The binder covers a patch of β-strands and neighboring loops on an AraC family ligand binding domain-containing protein from Streptomyces. It is a 65-residue minibinder that meets this surface with a strand and a helix. All structures and binding outcomes here are computational estimates, and none has been measured.

Target sequence: MTAVPADPSPPPGQMIVGRFDQMPPYAVNRPRGADSWLFTWTTGGAGLLRQGAARARANPGDLVVLGPGVPQHYAVAPGAGHWAFWWAHCQPRASWTAWLRPYETGDRLYALPAALDGIRVRADAAFRRILADARWTG

Starting binder: MEEEVDFSEVDWVETPRGRFFIDNGNAYFVDEDGRVYYVRRIAPRDIHRYLHLLPEYYFERYFRR

A model of the two together, with the target as the first chain:
């Protein structure tokens, strides 16, 4: 893999996206946080995400987002058996961060549960758009 | 035996077969017996973006059979 010059904000298509269905003991630890944002949309099982002092359980339909630069840890939630989720590592557009602001629970962790009006529809559309953009610039 | 790696200070991803971690631009895999295998070099810009993909990369390459 070839090194790429540092970039303050990649173009919209400069993101990595995917889908996992992970089983215990799957976990990720980034003690200095990430250098980009992480968006997660849970479709099955459950995840437990921590950033700084904040934490959130991600159940099916939940959107949980982790901003950069804060120690983070996420895993299959205890007792859940698995965690199926879409994920994206990206630099978000300003409109996305403004939309997320009301949902911050602390330390750049944003929890948007499926029960909130319109969250499921918007999250699904957003992830479909993210996947299309990633393929466009790949 | 002494523990050489401080996992509170490095990026890692845990799997049923062991743990991958990144130290000074290099990725390693520690199996269930504590054996350490070199996986690959990772450019600094790619570390956070690809950490979680290391298990698929490594296991498909060495355990596909």
């Amino acid at each position: 893999m070839t090194a790429v010059p540092a970039d303050p904000s990649p173009p919209p298509g400069q993101m990595i996206v995917g889908r996992f269905d992970q089983m215990p003991p799957y976990a990720v630890n980034r003690p200095r946080g990430a250098d980009s944002w992480l968006f997660t949309w849970t479709t099955g099982g459950a995840g437990l995400l921590r950033q700084g002092a904040a934490r959130a359980r991600a159940n099916p339909g939940d959107l949980v987002v982790l901003g950069p630069g804060v120690p983070q840890h996420y895993a299959v939630a205890p007792g859940a058996g698995h965690w199926a989720f879409w994920w994206a590592h990206c630099q978000p557009r300003a409109s996305w961060t403004a939309w997320l602001r009301p949902y911050e629970t602390g330390d750049r962790l944003y929890a948007l549960p499926a029960a909130l009006d319109g969250i499921r529809v918007r999250a699904d559309a957003a992830f479909r758009r993210i996947l299309a953009d990633a393929r466009w610039t790949g | 035996m002494e523990e050489e790696v401080d996992f509170s200070e490095v990026d890692w991803v845990e799997t049923p077969r062991g743990r991958f971690f990144i130290d000074n631009g290099n990725a390693y895999f520690v199996d269930e017996d504590g054996r350490v295998y070199y996986v690959r070099r990772i450019a600094p810009r790619d570390i956070h973006r690809y950490l979680h993909l290391l298990p698929e990369y490594y296991f498909e390459r060495y355990f596909r059979r």

Each mutant carries one or more replacements in the binder and is compared with the baseline, the best design up to that point.

Q: Trp12, on the binder's first strand, packs against target Ala27, Asn29 and His73 and forms a backbone hydrogen bond with Asn29. What is the net effect of W12E on binding?

A: A large predicted loss. The mutant cannot be placed reliably on the target. A small, charged side chain probably cannot stand in for the broad indole ring.

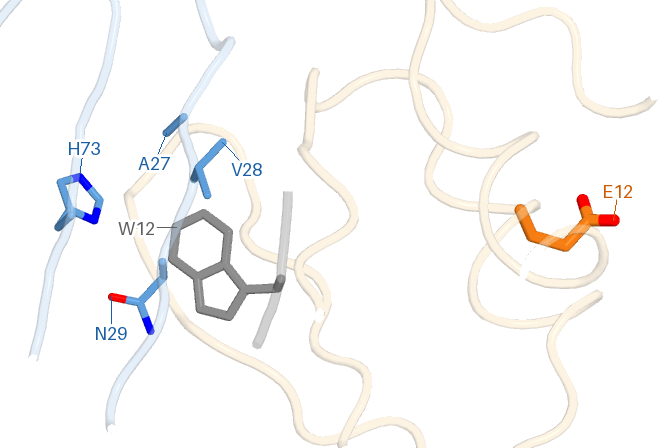
W12E is laid onto the earlier pose by target Ala27, Val28, Asn29 and His73, with the old side chain gray, the new one orange and target residues blue. In every panel, a dashed line is a polar contact in that particular model; a bond that most other predictions lack is treated as absent in the text.

Q: His48, in the binder's helix, packs on target Ala34 and Asp35 and hydrogen-bonds to the backbone of Gly33 and Asp35, while its own backbone bonds to Arg30. Is H48D worth synthesizing for tighter binding?

A: Yes, it is predicted to bind better, and it becomes the baseline. Asp48 trades the bond to target Gly33 for bonds to the backbone and side chain of Ser36. The binder shifts, bringing Trp12 against target Val28 and His52 against Tyr74, with a hydrogen bond. A short carboxylate likely suits the amide and hydroxyl donors of this loop.

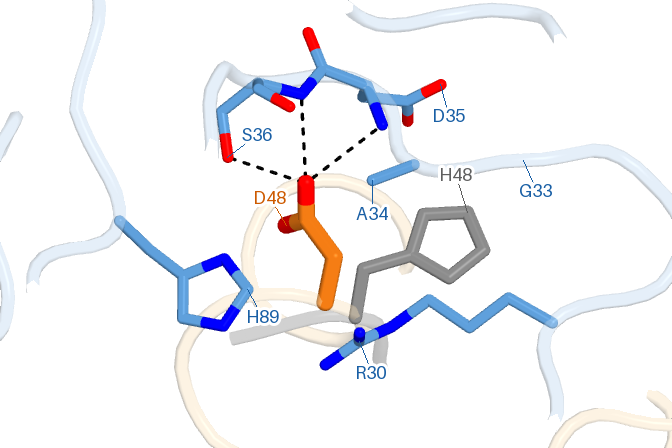
H48D is shown with target Arg30, Gly33, Ala34, Asp35, Ser36 and His89.

Q: In a binder loop, Ser8 grazes target Pro31, and Val10 grazes Asn29 and Pro31. What happens to binding with S8T/V10T?

A: It is predicted to deteriorate. Thr10 gains a backbone hydrogen bond to target Asn29, but the binder moves, separating Asp11 from target Arg30 and His52 from Tyr74. Those losses may outweigh the new contacts.

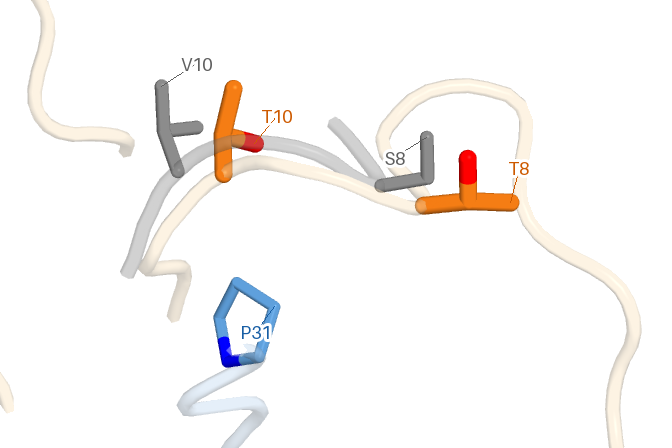
S8T/V10T is shown near target Pro31.

Q: Binder Ser8 only brushes target Pro31, while Val13, on the strand, packs against Tyr26 and Val28. What is the net effect of S8Y/V13W?

A: A large expected loss, with no dependable model of the complex. Tryptophan may be too bulky for the place valine occupies, though Tyr8 could share the blame.

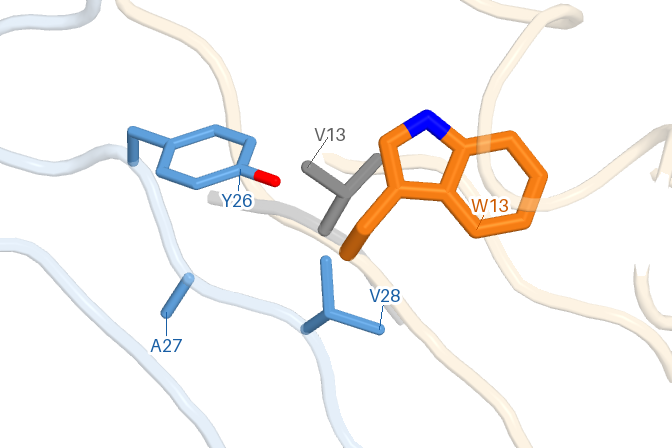
V13W is shown with target Tyr26, Ala27 and Val28.

Q: Binder Trp12 now lies against target Ala27, Val28, Asn29 and His73. Is W12Q worth making?

A: No, it is predicted to bind far worse. Gln12 keeps its backbone bond and packing with target Asn29 but loses the other partners, and binder Asp48 stops packing on Asp35. Since even a neutral replacement fails, the ring's packing appears to matter, beyond any question of charge.

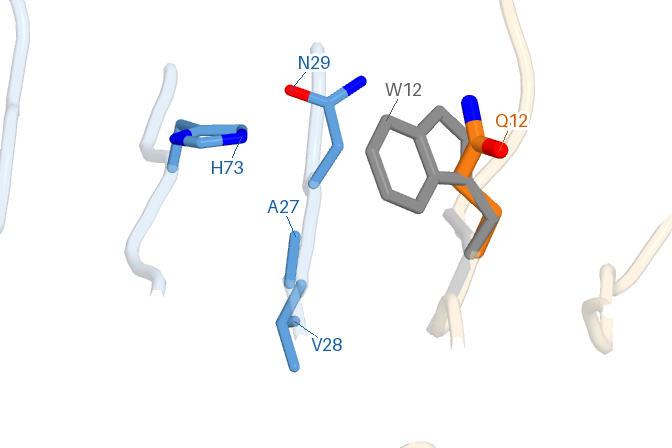
W12Q is shown with target Ala27, Val28, Asn29 and His73.

Q: In the binder's helix, Arg49 packs on target Ile16 and Leu51 on Arg30. What happens to binding with R49D/L51K?

A: It is expected to weaken. In a shifted pose, Asp49 rests on target Trp87 and Lys51 just reaches Gly138. Binder Glu9 gains a salt bridge to target Arg32, but Trp12 leaves Val28, and Asp48 loses Arg30 and Ala34. Lysine may be unwelcome beside the positive Arg30, although neither replacement is tested alone.

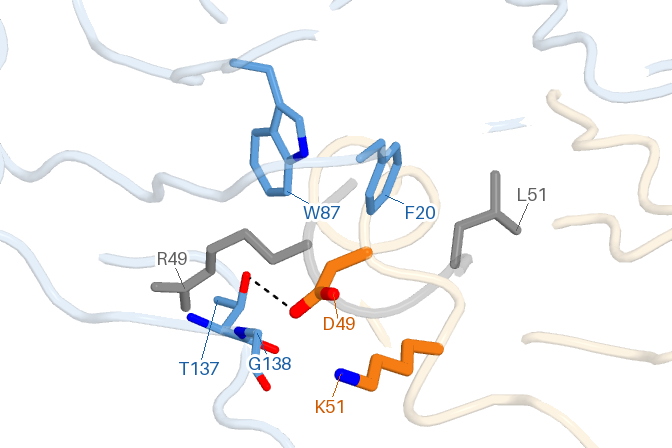
R49D/L51K is shown by target Phe20, Trp87, Thr137 and Gly138, with the old binder laid onto the new pose.

Q: Binder Glu14 forms a backbone hydrogen bond with target Ala27, and both it and the loop residue Pro16 pack on Pro25. What is the net effect of E14K/P16A?

A: A large computed loss. The binder shifts, and neither new residue holds a lasting contact with the target. Reversing the charge, removing proline's rigidity, or both may loosen this end of the strand pairing.

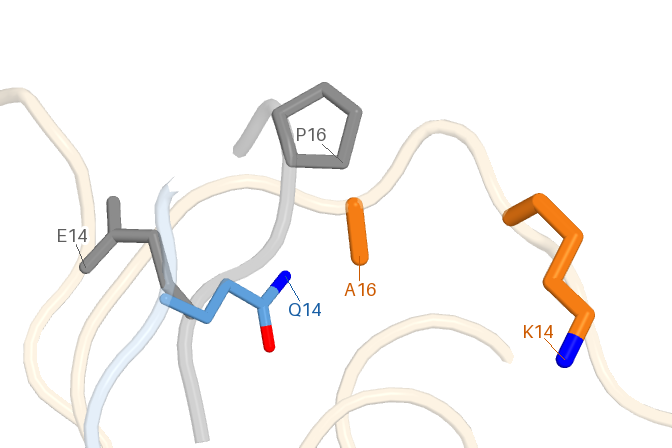
E14K/P16A is shown near target Gln14, with the old binder laid onto the new pose.

Q: Thr15, on the binder's strand, makes only glancing contact with target Pro25. Is T15V worth synthesizing?

A: No, predicted binding is far worse, and no convincing pose emerges. So light a contact does not explain this. Valine resembles threonine in shape, so the lost hydroxyl may matter within the binder itself.

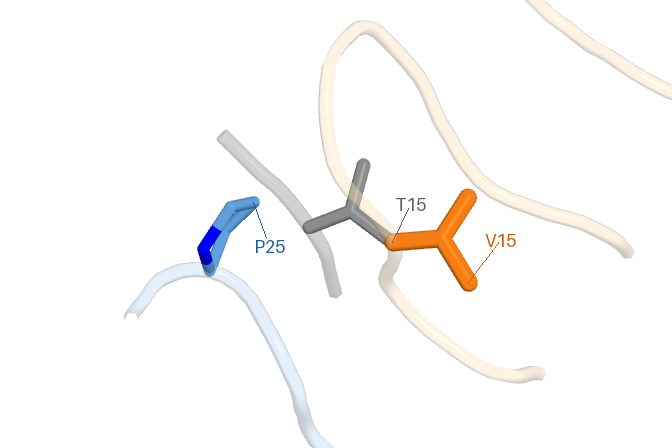
T15V is shown beside target Pro25.

Q: Binder Leu51 rests on target Arg30. His52 packs among target Phe20, Tyr74, Trp87 and His89 and hydrogen-bonds to Tyr74 and His89. What happens with L51A/H52F?

A: Binding is predicted to deteriorate. The pose changes, leaving Ala51 without a stable partner and Phe52 merely brushing target Arg30, and binder Asp48 loses its bond to Arg30. Giving up leucine's bulk and histidine's polar atoms together plausibly unseats the helix.

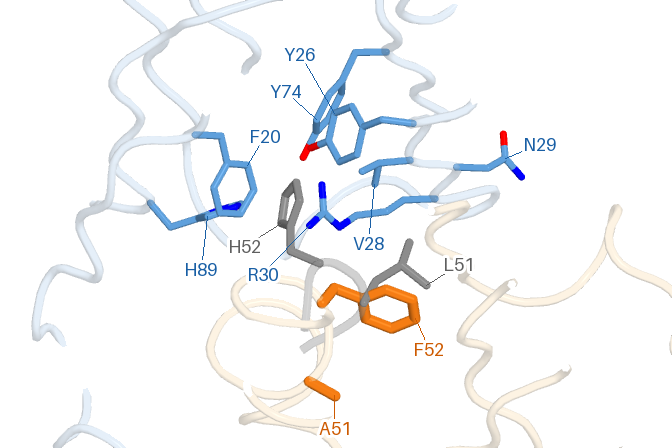
L51A/H52F is shown with target Phe20, Tyr26, Val28, Asn29, Arg30, Tyr74 and His89.

Q: The ring of binder Trp12 covers target Ala27, Val28, Asn29 and His73. What is the net effect of W12A?

A: A predicted loss, though milder than with glutamate or glutamine. Ala12 keeps only the backbone bond to target Asn29. Binder Phe7 and Val10 add their own backbone bonds to Asn29, which may partly offset the missing ring.

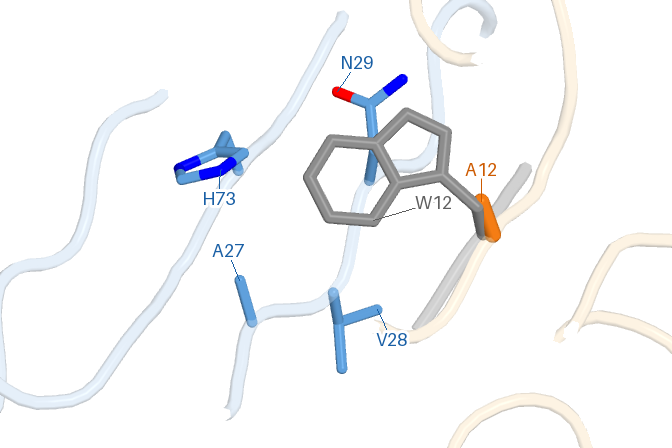
W12A is shown with target Ala27, Val28, Asn29 and His73.

Q: Binder Arg49 touches target Ile16, and His52 sits in the aromatic cluster of Phe20, Tyr74, Trp87 and His89. Is R49Y/H52S worth making?

A: Probably not, as predicted binding is about unchanged, and the baseline stays. In a shifted pose, Tyr49 packs on target Pro10 and Ile16. Ser52 retains only Trp87 from the cluster but hydrogen-bonds to Arg30, and binder Glu9 forms a salt bridge with Arg32. Gains and losses may cancel.

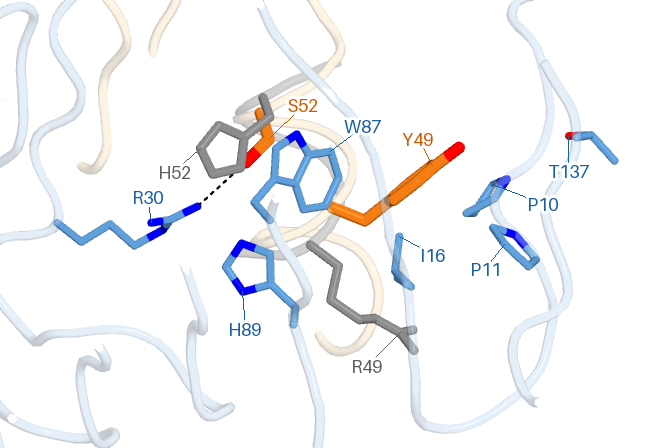
R49Y/H52S is shown with target Pro10, Pro11, Ile16, Arg30, Trp87, His89 and Thr137.

Q: Binder Val13 packs on target Tyr26 and Val28, between the two strand residues that pair with the target's backbone. What happens with V13P?

A: Predicted binding deteriorates sharply, and the complex has no trustworthy pose. Proline lacks an amide hydrogen and restricts the backbone, so it likely distorts the strand.

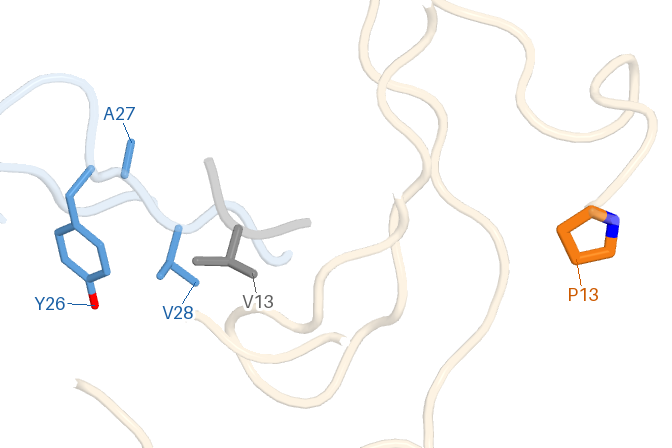
V13P is laid onto the earlier pose by target Tyr26, Ala27 and Val28.

Q: Binder Glu14 packs on target Pro25 and pairs with the backbone of Ala27, while Leu51 leans on Arg30. What is the net effect of E14I/L51A?

A: A large predicted loss. Ile14 preserves both contacts, but Ala51 hardly reaches target Arg30. The binder shifts, with Asp48 exchanging its packing on target Asp35 for His89. Shortening position 51 may contribute, yet the contacts do not account for so large a drop.

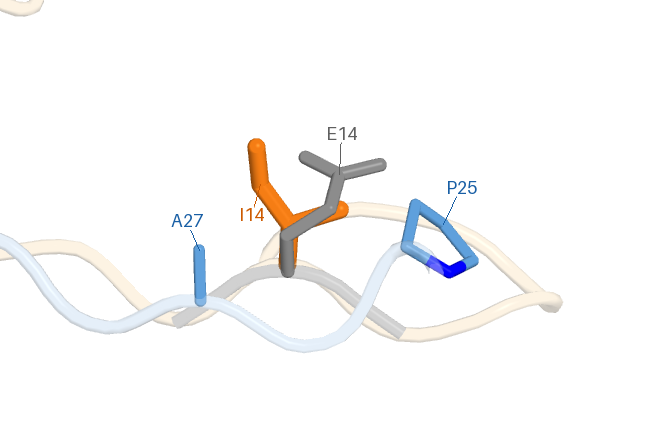
E14I is shown with target Pro25 and Ala27.

Q: Binder Asp48 bonds to target Arg30, Asp35 and Ser36, and His52 bonds to Tyr74 and His89 in the aromatic cluster. Is D48E/H52F worth synthesizing?

A: No, it is expected to bind worse. Glu48 keeps the bonds to target Asp35 and Ser36, but loses the one to Arg30 and brings its charge close to that of Asp35. Phe52 packs more widely, adding target Val28, Arg30 and Leu38, but makes no hydrogen bonds. Repulsion, lost bonds or both may outweigh the extra packing.

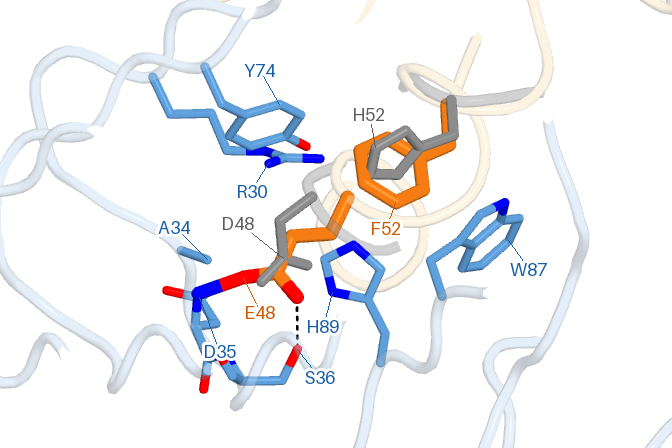
D48E/H52F is shown with target Arg30, Ala34, Asp35, Ser36, Tyr74, Trp87 and His89.

Q: Binder Val13 lies on target Tyr26 and Val28, and Glu14 contacts Pro25 and Ala27. What happens with V13N/E14Y?

A: Binding is predicted to fall steeply, and the binder's placement becomes uncertain. Asparagine is more polar than valine and less suited to strands, which may explain it, but a role for Tyr14 cannot be excluded.

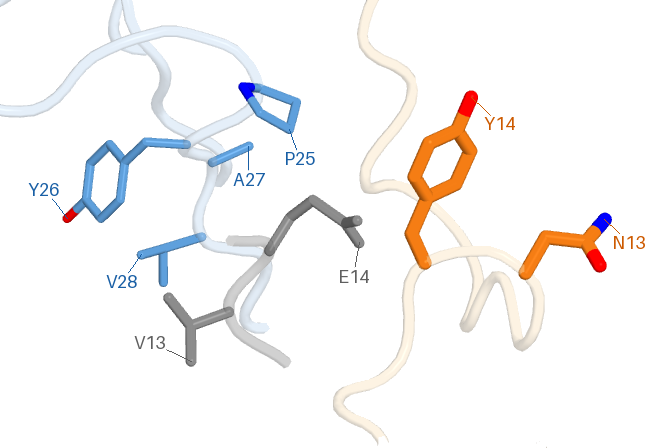
V13N/E14Y is laid onto the earlier pose by target Pro25, Tyr26, Ala27 and Val28.

Q: Asp11, in the binder's loop, packs on target Arg30, and Arg49 packs on Ile16. What is the net effect of D11N/R49Y?

A: A predicted gain, so both replacements join H48D in the baseline. Asn11 still rests on target Arg30, while Tyr49 spans Pro10, Ile16 and His89. The pose adjusts, and binder Arg45 gains a backbone hydrogen bond to target Ser9. The flat ring plausibly fits this largely nonpolar patch better than arginine, though neither replacement can be credited alone.

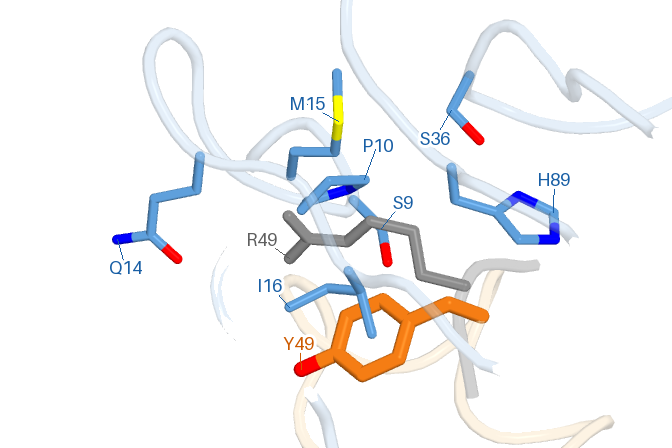
R49Y is shown with target Ser9, Pro10, Gln14, Met15, Ile16, Ser36 and His89.

Q: Binder Asp48 now packs on and backbone-bonds to target Ser9, besides contacting Arg30, Ala34, Asp35 and Ser36. Is D48E alone worth making?

A: No, it is predicted to bind far worse. Glu48 keeps most of these contacts but loses target Ser9, and again approaches the negative charge of Asp35. One extra methylene seems to carry the carboxylate too far.

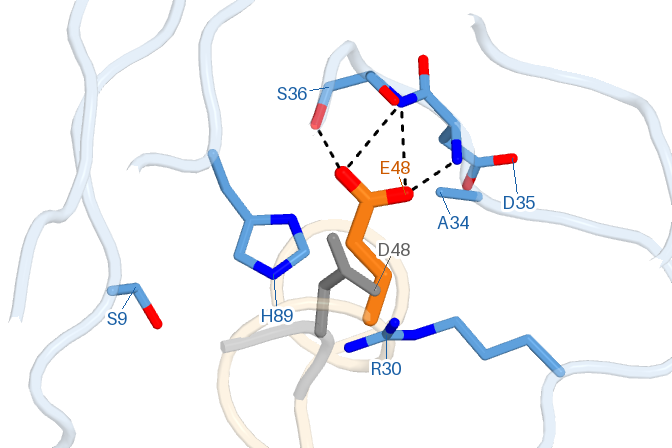
D48E is shown with target Ser9, Arg30, Ala34, Asp35, Ser36 and His89.

Q: The side chain of binder Glu14 packs on target Pro25, and its backbone bonds to Ala27. What happens with E14D?

A: Binding is predicted to stay about level, and the baseline is kept. Asp14 holds the backbone bond but no longer packs on target Pro25, while binder Glu9 gains a salt bridge to Arg32. That packing appears dispensable, or else is compensated.

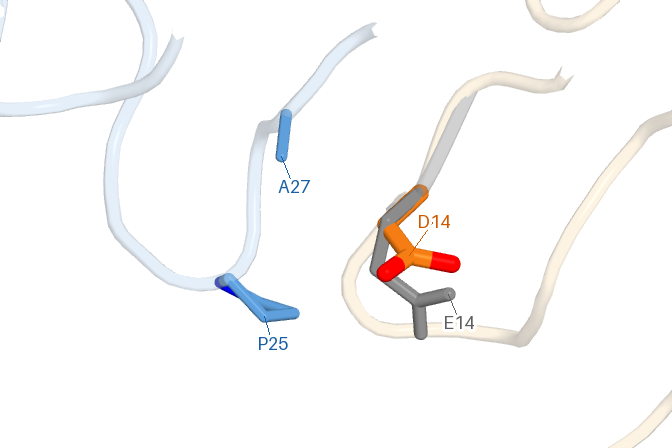
E14D is shown with target Pro25 and Ala27.

Q: Binder Leu51 packs against the side chain of target Arg30. What is the net effect of L51D?

A: A predicted loss. Asp51 forms a salt bridge with target Arg30, hydrogen-bonds to Tyr74 and packs on Val28, but binder His52 stops packing on Tyr74. The cost of stripping water from a carboxylate and disturbing its neighbor may exceed what the new bonds return.

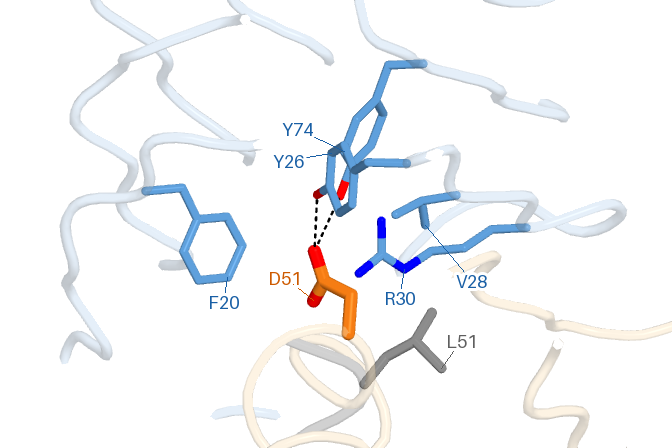
L51D is shown with target Phe20, Tyr26, Val28, Arg30 and Tyr74.

The best design overall is D11N/H48D/R49Y. It is predicted to bind far better than the starting binder, and its interface is modelled with confidence.

Final binder: MEEEVDFSEVNWVETPRGRFFIDNGNAYFVDEDGRVYYVRRIAPRDIDYYLHLLPEYYFERYFRR

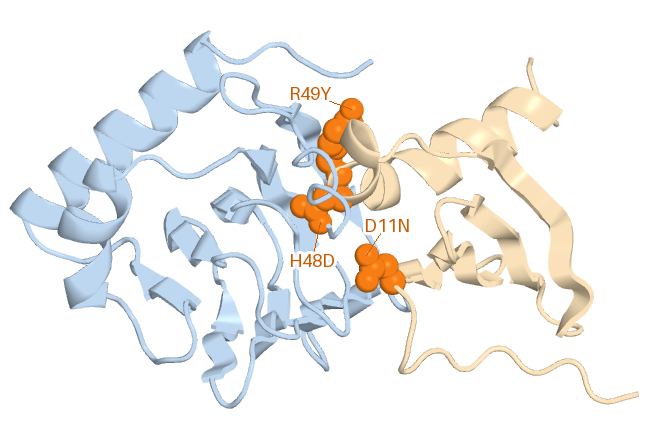
The whole final complex shows the target in pale blue, the binder in pale orange and the side chains that differ from the start as orange spheres.

The predictions favor a binder that pairs a strand with the target's backbone at Ala27 and Asn29. On that strand they favor tryptophan at position 12 for broad packing, valine at 13 against target Tyr26 and Val28, and threonine at 15. Position 14 accepts either glutamate or aspartate.

On the helix, they favor a short aspartate at 48, bonded to target Asp35 and Ser36, and leucine at 51 against Arg30. Tyrosine at 49 suits target Pro10, Ile16 and His89, though its gain appears only alongside Asn11. Histidine at 52 offers the aromatic cluster both packing and hydrogen bonding, while serine breaks even when paired with Tyr49.

The predictions argue against smaller side chains at 12, proline at 13, valine at 15, glutamate at 48 and aspartate at 51, despite its salt bridge. Mutants with a bulky or polar residue at 13, alanine or lysine at 51, or phenylalanine at 52 also fare worse, although each carries a second replacement.